Designing a minibinder against Streptomyces GrpE

The target is the protein GrpE from Streptomyces, possibly just one domain of it: MQRDRLAIREIAVANVLSGLLPVLDAIDRAREHGEVTGGLKAVADVLENHLAGLGLETVGMPGEPFDPTRHEAVTHELSDTVQQPTCATVLRRGYRVGDQLLRPAQVSVAEPPDRETSQQPPSHPA

The starting binder is this sequence: NNSRRRKMYLRIRLYERDENGNLKLLLEYKIRIPEKKIDEVREDPGDWVIEEDGIVLEFSIIEEQ

Computed backbone of the complex, before any changes:
């Protein structure tokens, strides 16, 4: 009985957190427009710190390696500055709680140029 | 100097607006505001409403004893 109730509580927390993701997205958009100031900044801090205390973690940070189990690639670009597929921009943050991914991040992916290509289509004989 | 036991909460309500224009409460969540944050949250009068695609989000500050 106690084990069943603990599992139900973890599911209930994940469900509540999933329902709050649109709140976090709205705050993110307001930040992008410079609108999170004064009292709104304070309540956003309260909310985000509280959810982090419940185990909510952001997924998707610029510069981290691309991982298709956590990130959804929306666009791709070539970059000389990365050595592996890397999240260049985070378009919409993902979130997880413990081992449960609530949703993936939507990102642009920077990929290194193909240096081992055996086919350079226009100017290279095969 | 006596009691500093005022409790302030951030109340979050999420509603769905039906086709008749009525709001149905989907979720209510309440977070205790840390005492150290009370002055910062009171900097503005603090009701925010965001509506998109039939979903209405409301923030409120609630004071309880």
């Amino acid at each position: 009985m106690q084990r069943d109730r603990l599992a139900i509580r973890e599911i209930a927390v994940a469900n509540v957190l999933s329902g709050l993701l649109p709140v976090l997205d709205a705050i993110d958009r307001a930040r992008e427009h410079g609108e999170v100031t004064g009292g709104l900044k304070a309540v956003a801090d309260v909310l985000e710190n509280h959810l982090a205390g419940l185990g909510l973690e952001t997924v998707g940070m610029p510069g981290e390696p691309f991982d298709p189990t956590r990130h959804e690639a929306v666009t791709h670009e070539l970059s000389d500055t990365v050595q592996q597929p890397t999240c260049a921009t985070v378009l919409r943050r993902g979130y997880r709680v413990g081992d449960q991914l609530l949703r993936p991040a939507q990102v642009s992916v920077a990929e290194p140029p193909d240096r081992e290509t055996s086919q350079q289509p226009p100017s290279h004989p095969a | 100097n006596n009691s500093r036991r005022r409790k302030m909460y951030l109340r979050i309500r999420l509603y769905e607006r039906d086709e008749n224009g009525n709001l149905k409460l989907l979720l209510e969540y309440k977070i205790r505001i840390p005492e150290k944050k009370i002055d910062e949250v009171r900097e503005d009068p603090g009701d925010w409403v965001i509506e998109e695609d039939g979903i209405v989000l409301e923030f409120s500050i609630i004071e309880e004893q």

Every structure and binding effect described here is a computed prediction, and none has been measured in an experiment.

1. How does Trp48Val rate as a change to predicted binding? Very harmful, most likely. In the parent sequence, Trp48 sits on the binder's third strand and rests against the target's Leu40. With valine there, the complex can no longer be modelled reliably. A short, branched side chain probably cannot cover the hydrophobic surface that the broad indole ring reaches.

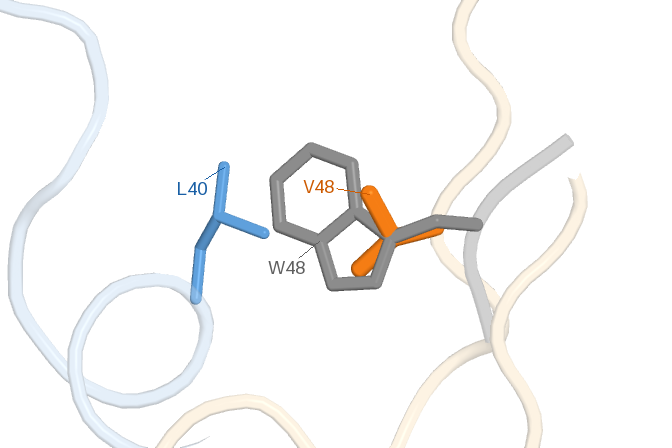
Trp48Val beside the target's Leu40, with the old side chain in gray, the new one in orange and target residues in blue. Dashes in these pictures mark polar contacts in a single prediction; the text counts only contacts that most of the models share.

2. If Ile12Tyr were made, would predicted binding suffer? Yes, severely. Ile12, on the binder's first strand, only grazes the target's Leu20, Val23 and Leu47, and the tyrosine variant settles into no dependable binding arrangement. Light contact need not mean much spare room: a rigid ring with a polar tip may be too much for this greasy patch.

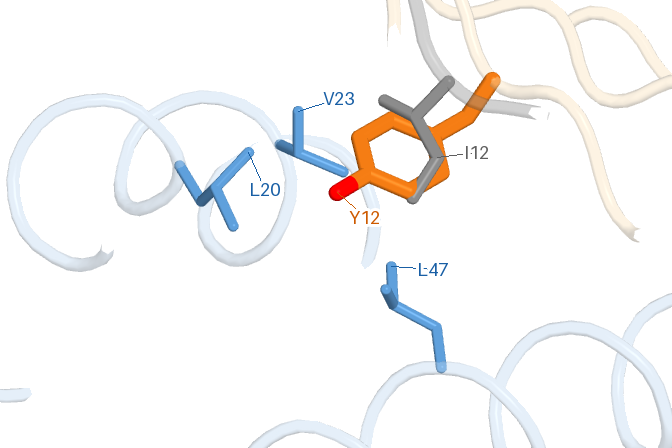
Ile12Tyr with the target's Leu20, Val23 and Leu47.

3. Is the Glu40Val variant a predicted improvement or a regression over the parent sequence? A regression. Glu40, in the binder's helix, brushes the target's Gly38, Gly39 and Ala42. Valine makes firmer contact with Ala42, but the binder's Ile33 lets go of the target's Val46. Valine is also less comfortable in a helix than glutamate, which may offset the local gain.

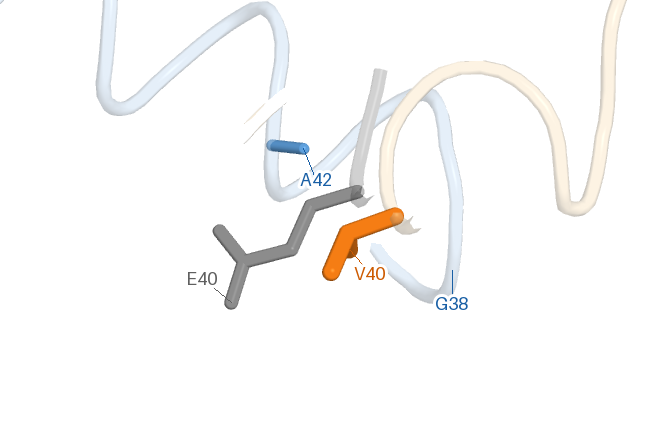
Glu40Val with the target's Gly38 and Ala42.

4. How does Leu27Gln rate? Most likely harmful to modelled binding. Leu27, on the binder's second strand, lies against the target's Gly19 and Leu20, whereas glutamine only skims Gly19. The damage spreads along the strand: Tyr29 loses its contact with the target's Val16 and its hydrogen bond to His50, and Ile31 leaves the target's Leu47. A polar amide seems a poor way to hold this strand down.

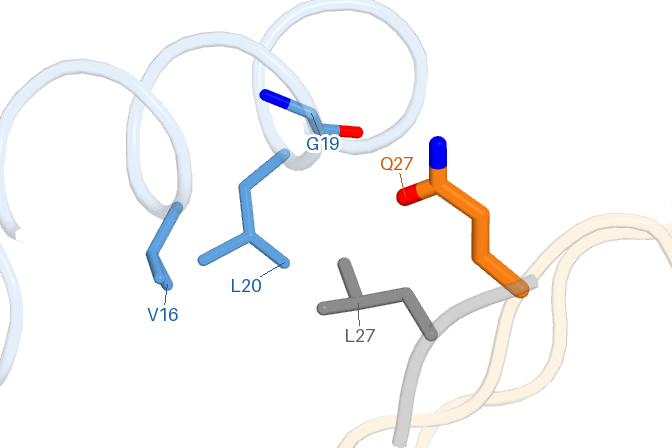
Leu27Gln with the target's Val16, Gly19 and Leu20.

5. Would binding be expected to suffer with Ile31Gln? Yes, badly. Ile31, farther along the same strand, nestles against the target's Leu47 and His50. With glutamine, no trustworthy complex emerges. Burying an amide against a leucine means giving up hydrogen bonds to water with little in return, which may be the problem.

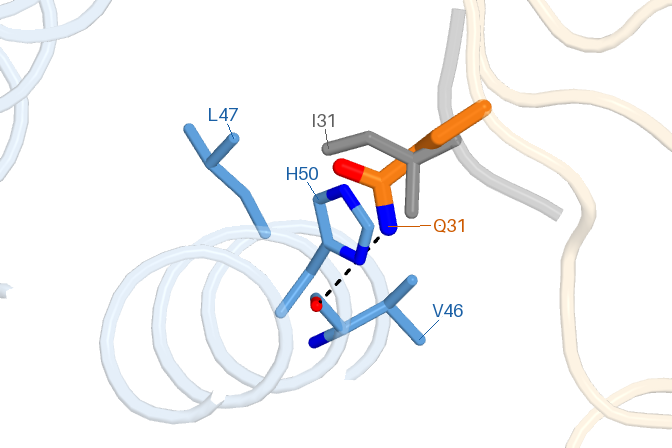
Ile31Gln with the target's Val46, Leu47 and His50.

6. In predicted binding, is Asp44Gln a step forward or back? Neither; it performs about on par. Asp44, in a binder loop, touches the target's Gly39 and hydrogen bonds to its backbone. Glutamine keeps the touch without the bond. Elsewhere, the binder's Leu10 picks up the target's Val46 and Ile50 picks up Ala30 and Leu40, while the binder's Ile33 and Pro34 release Val46 and Tyr29 lies less closely against His50. These trades appear to cancel.

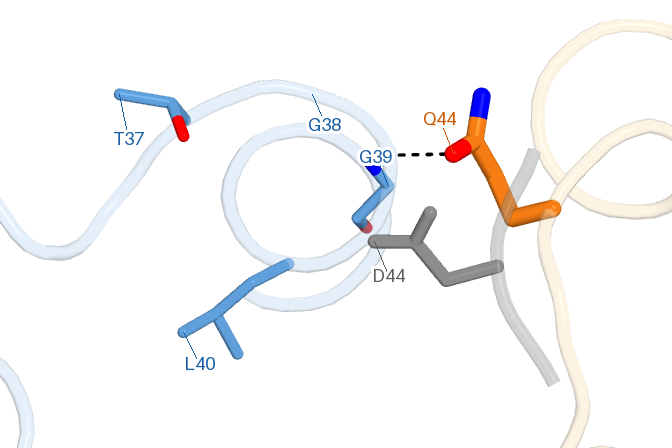
Asp44Gln with the target's Thr37, Gly38, Gly39 and Leu40.

7. How does Asp44Ile rate at the same position? Most likely harmful to predicted binding. Isoleucine stays against the target's Gly39 and also reaches Val43, but cannot make aspartate's hydrogen bond. Glutamine gave up that bond without penalty, so its loss is an incomplete explanation. Perhaps this loop, next to exposed target backbone, prefers a polar side chain to a branched, greasy one.

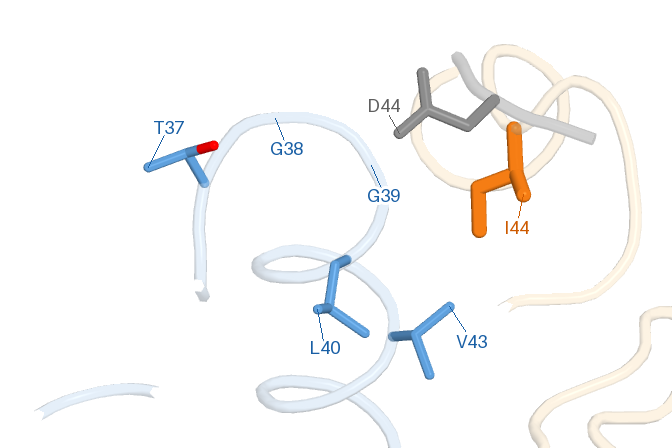
Asp44Ile with the target's Thr37, Gly38, Gly39, Leu40 and Val43.

8. If Leu27Trp were made, would modelled binding weaken? Yes, it would. Tryptophan keeps leucine's contact with the target's Leu20 but loses the one with Gly19. Having no side chain, glycine lets a neighbor come right up to the target's helix, and leucine may fit that shallow spot better than a wide, flat ring. Being hydrophobic is apparently not enough.

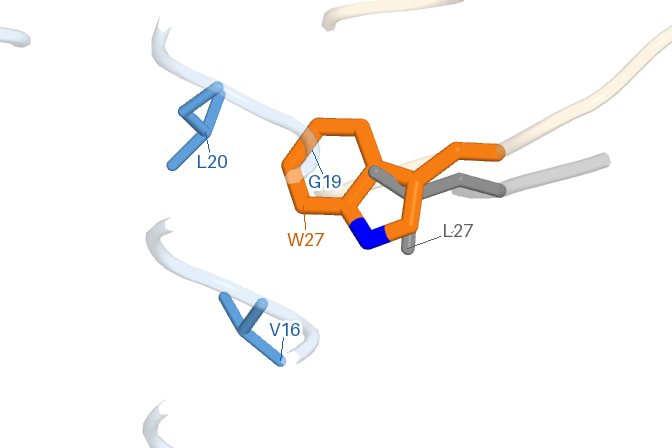
Leu27Trp with the target's Val16, Gly19 and Leu20.

9. Is Ile31Tyr predicted to be an improvement or a regression? A large regression. Where isoleucine sat against the target's Leu47 and His50, tyrosine leaves the binder without a credible placement. Taken with the glutamine variant, this suggests that the site wants a compact, wholly nonpolar side chain, of a shape suited to a strand.

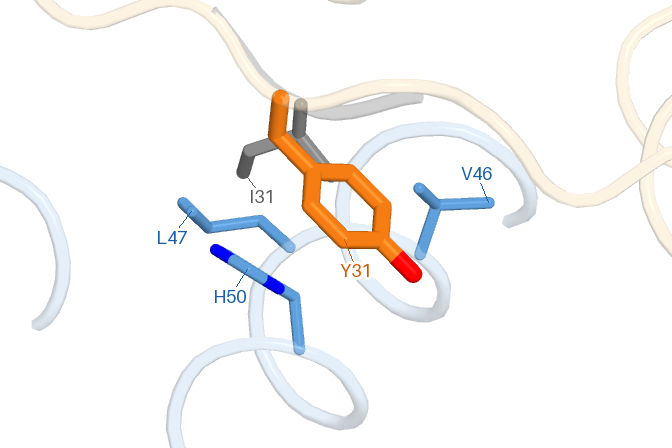
Ile31Tyr with the target's Val46, Leu47 and His50.

10. How does Leu27Asp rate for expected binding? Very harmful, most likely. A short, charged side chain replaces the leucine that covered the target's Gly19 and Leu20, and the predicted complex becomes unreliable. This is a steeper fall than with glutamine or tryptophan, plausibly because a carboxylate is especially costly to strip of water against a nonpolar surface.

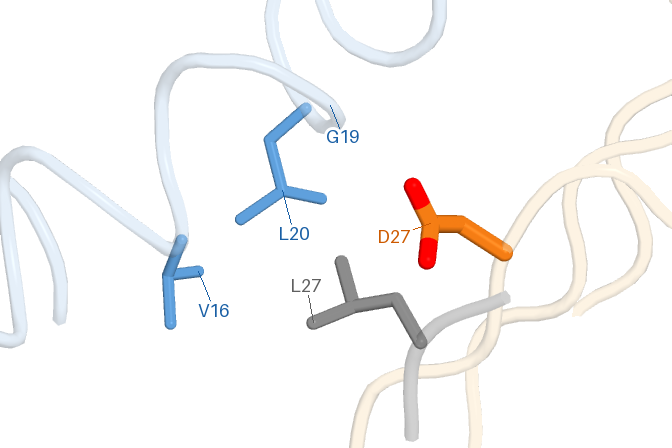
Leu27Asp with the target's Val16, Gly19 and Leu20.

11. Would Tyr29Leu cost the binder any predicted binding? Yes, binding is expected to suffer. Tyr29, on the second strand, spans the target's Val16, Leu20 and His50 and hydrogen bonds to the histidine. Leucine retains only Leu20. It lacks both the reach of the ring and the hydroxyl, and this variant cannot tell us which matters more.

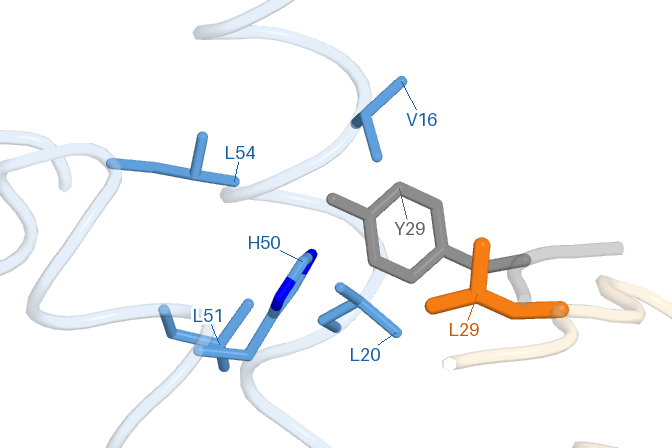
Tyr29Leu with the target's Val16, Leu20, His50, Leu51 and Leu54.

12. Does Ile12Leu improve on the parent sequence or fall behind it? Neither; predicted binding is about level. Leucine turns isoleucine's glancing contacts with the target's Leu20 and Leu47 into solid ones. However, the binder's Ile33 loses the target's Val46, and Phe59 loses Val23. The position seems to accept an aliphatic side chain of the same size, though it did not take tyrosine.

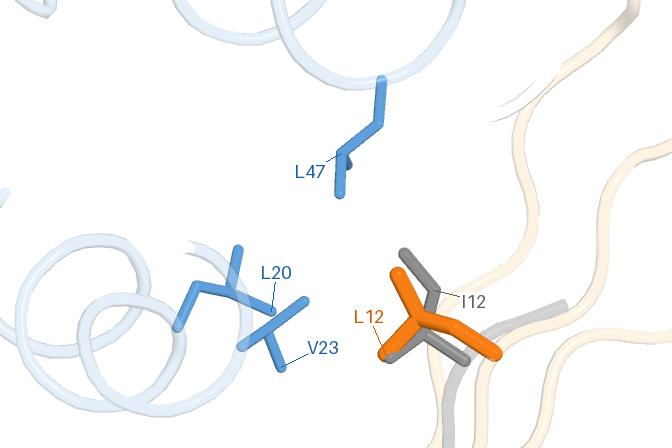
Ile12Leu with the target's Leu20, Val23 and Leu47.

13. How does Glu52Asp rate as a change to predicted binding? Beneficial, most likely. Glu52, on the binder's third strand, has no lasting contact with the target. Aspartate sits against the target's Arg29 and forms a salt bridge with it. The charge is the same, so the shorter, less flexible side chain probably holds it in a better place. This variant becomes the parent sequence.

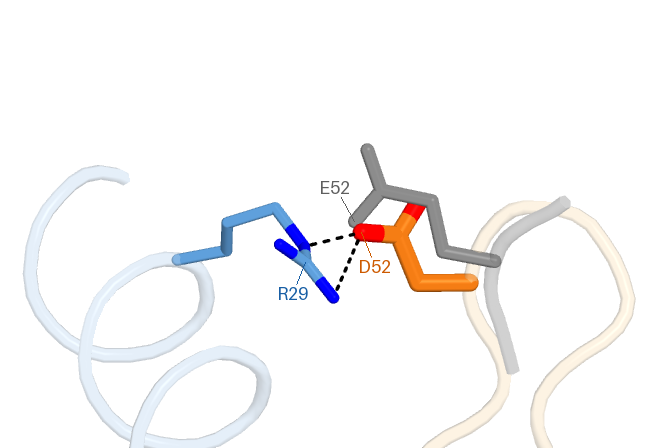
Glu52Asp with the target's Arg29, the old binder laid onto the new pose.

14. If Pro34Met were added, would modelled binding suffer? No, it would hold roughly steady. Pro34, in a binder loop, leans on the target's Val46, while methionine finds no consistent partner. The binder's Leu10 gains Val46, and Ile50 gains the target's Ala30 and Leu40. Against that, the binder's Lys37 loses its salt bridge to Asp45, and Phe59 loses Val23. The proline's contact looks replaceable, but the parent sequence stays.

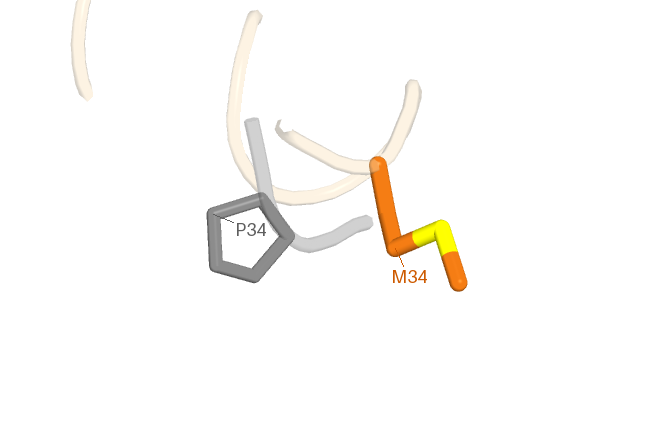
Pro34Met, the old binder laid onto the new pose, with no target residue close enough to draw.

15. Is Val41Asn a gain or a loss in predicted binding? Neither; it is about even. Val41, in the binder's helix, meets the target's Ala42 and Val43, and asparagine holds neither. The binder also loses Pro34's contact with Val46, Lys37's salt bridge and Asp44's hydrogen bond. As in the previous variant, its Leu10 and Ile50 engage the target's Val46, Ala30 and Leu40, which may compensate. Asparagine is not carried forward.

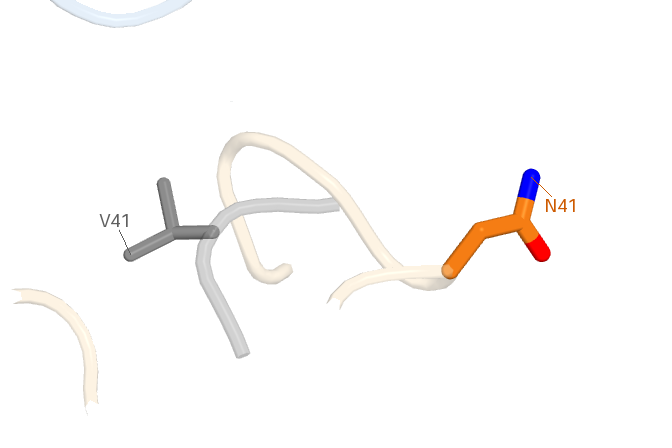
Val41Asn, the old binder laid onto the new pose, with no target residue near enough to show.

16. How does Ile50Val rate? Most likely very harmful to predicted binding. Ile50, on the binder's third strand, lightly touches the target's Ala26, Ala30 and Leu40. Valine, one carbon smaller, keeps no steady hold on any of them. The extra length may be needed to reach the small alanines, though such faint contacts do not fully explain so large a drop.

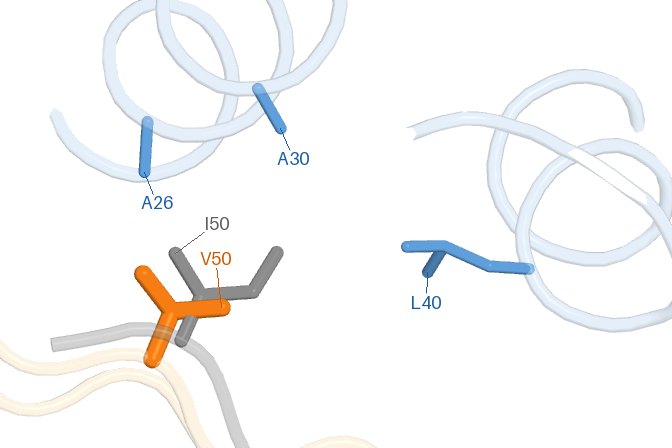
Ile50Val with the target's Ala26, Ala30 and Leu40.

17. If Trp48Tyr were made, would predicted binding suffer? No, it would actually improve. In the current parent sequence, Trp48 covers the target's Gly39, Leu40 and Val43, and tyrosine covers the same residues. The binder's Ile50 now settles against the target's Ile27 and Leu40, although Tyr29 loosens on His50, Phe59 leaves Val23 and Lys37's salt bridge goes. A slimmer ring may provide the coverage valine lacked while letting Ile50 come closer. Tyr48 joins Asp52 in the parent sequence.

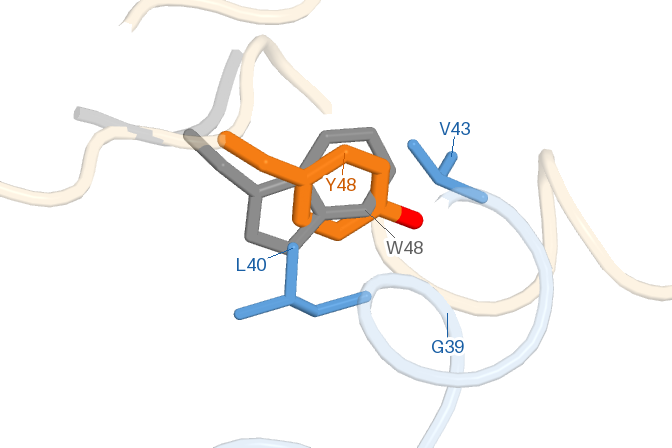
Trp48Tyr with the target's Gly39, Leu40 and Val43.

18. In modelled binding, is Glu43Lys an improvement or a regression? A regression. Glu43, in a binder loop, rests on the target's Gly38, and lysine loses that contact. The binder's Val41 comes away from the target's Ala42 and Val43. Its Leu10 gains Val46 and its Glu40 gains Ala42, but Glu40 also ends up near the target's Asp45. That meeting of negative charges may contribute to the decline.

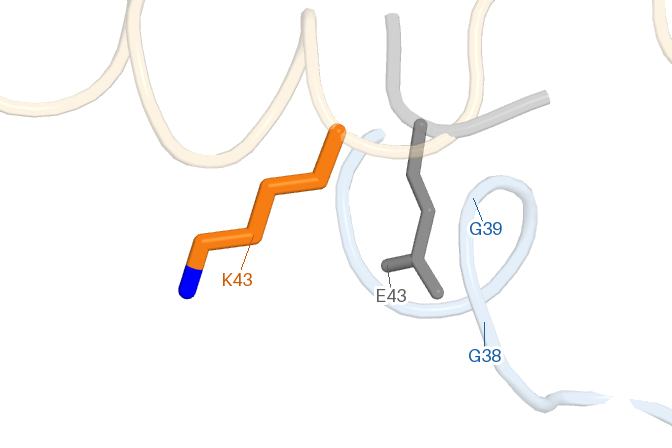
Glu43Lys with the target's Gly38 and Gly39.

19. How does Leu57Val rate for expected binding? Beneficial, most likely. On the binder's fourth strand, leucine and valine both contact the target's Val23. The differences lie elsewhere: the binder's Ile50 and Asp52 gain the target's Ala26, and Tyr29 closes on His50 again, while Ile50 gives up Leu40. Valine is smaller and favors strands, so it may let the sheet sit closer to the target. The substitution is kept.

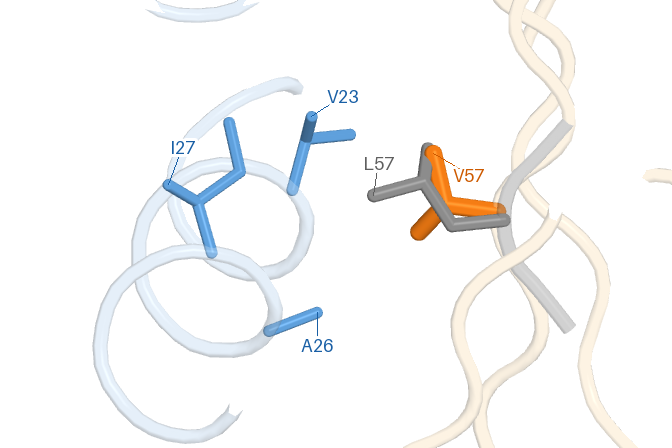
Leu57Val with the target's Val23, Ala26 and Ile27.

The best design overall is Trp48Tyr/Glu52Asp/Leu57Val, predicted to bind far better than the start and with a confidently modelled interface: NNSRRRKMYLRIRLYERDENGNLKLLLEYKIRIPEKKIDEVREDPGDYVIEDDGIVVEFSIIEEQ

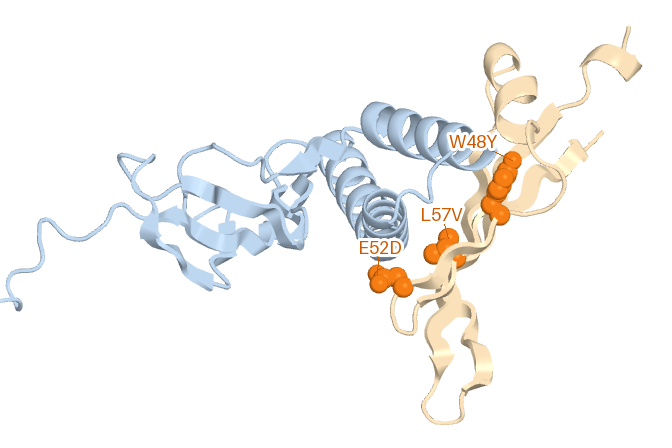
The whole final complex, with the target in pale blue, the binder in pale orange and the side chains that differ from the start as orange spheres.

So what does this target want? The predictions favor a sheet of well-fitted hydrophobic side chains laid across its helices. On the binder's second strand, that means Leu27 over the target's Gly19 and Leu20, Tyr29 reaching Val16 and hydrogen bonding to His50, and Ile31 against Leu47. Binder position 48 favors an aromatic ring, with tyrosine ahead of tryptophan, and position 50 wants the full length of isoleucine. Around the target's Val23, the models favor isoleucine or leucine at binder position 12 and valine at 57. The binder's Leu10, Leu14 and Phe59 also line the final interface, but were never varied.

At the rim, the predictions favor aspartate at binder position 52, beside the target's Arg29, and a polar residue at 44. Binder positions 34 and 41 appear more forgiving. The changes to avoid are polar or charged side chains at 27 and 31, bulky rings at 12, 27 and 31, and smaller aliphatic replacements at 29, 48 and 50. Valine at 40, isoleucine at 44 and lysine at 43 are also disfavored. All the predicted gains come from conservative substitutions that keep a side chain's character and make it a little smaller, though Ile50Val shows that each position has its own limit.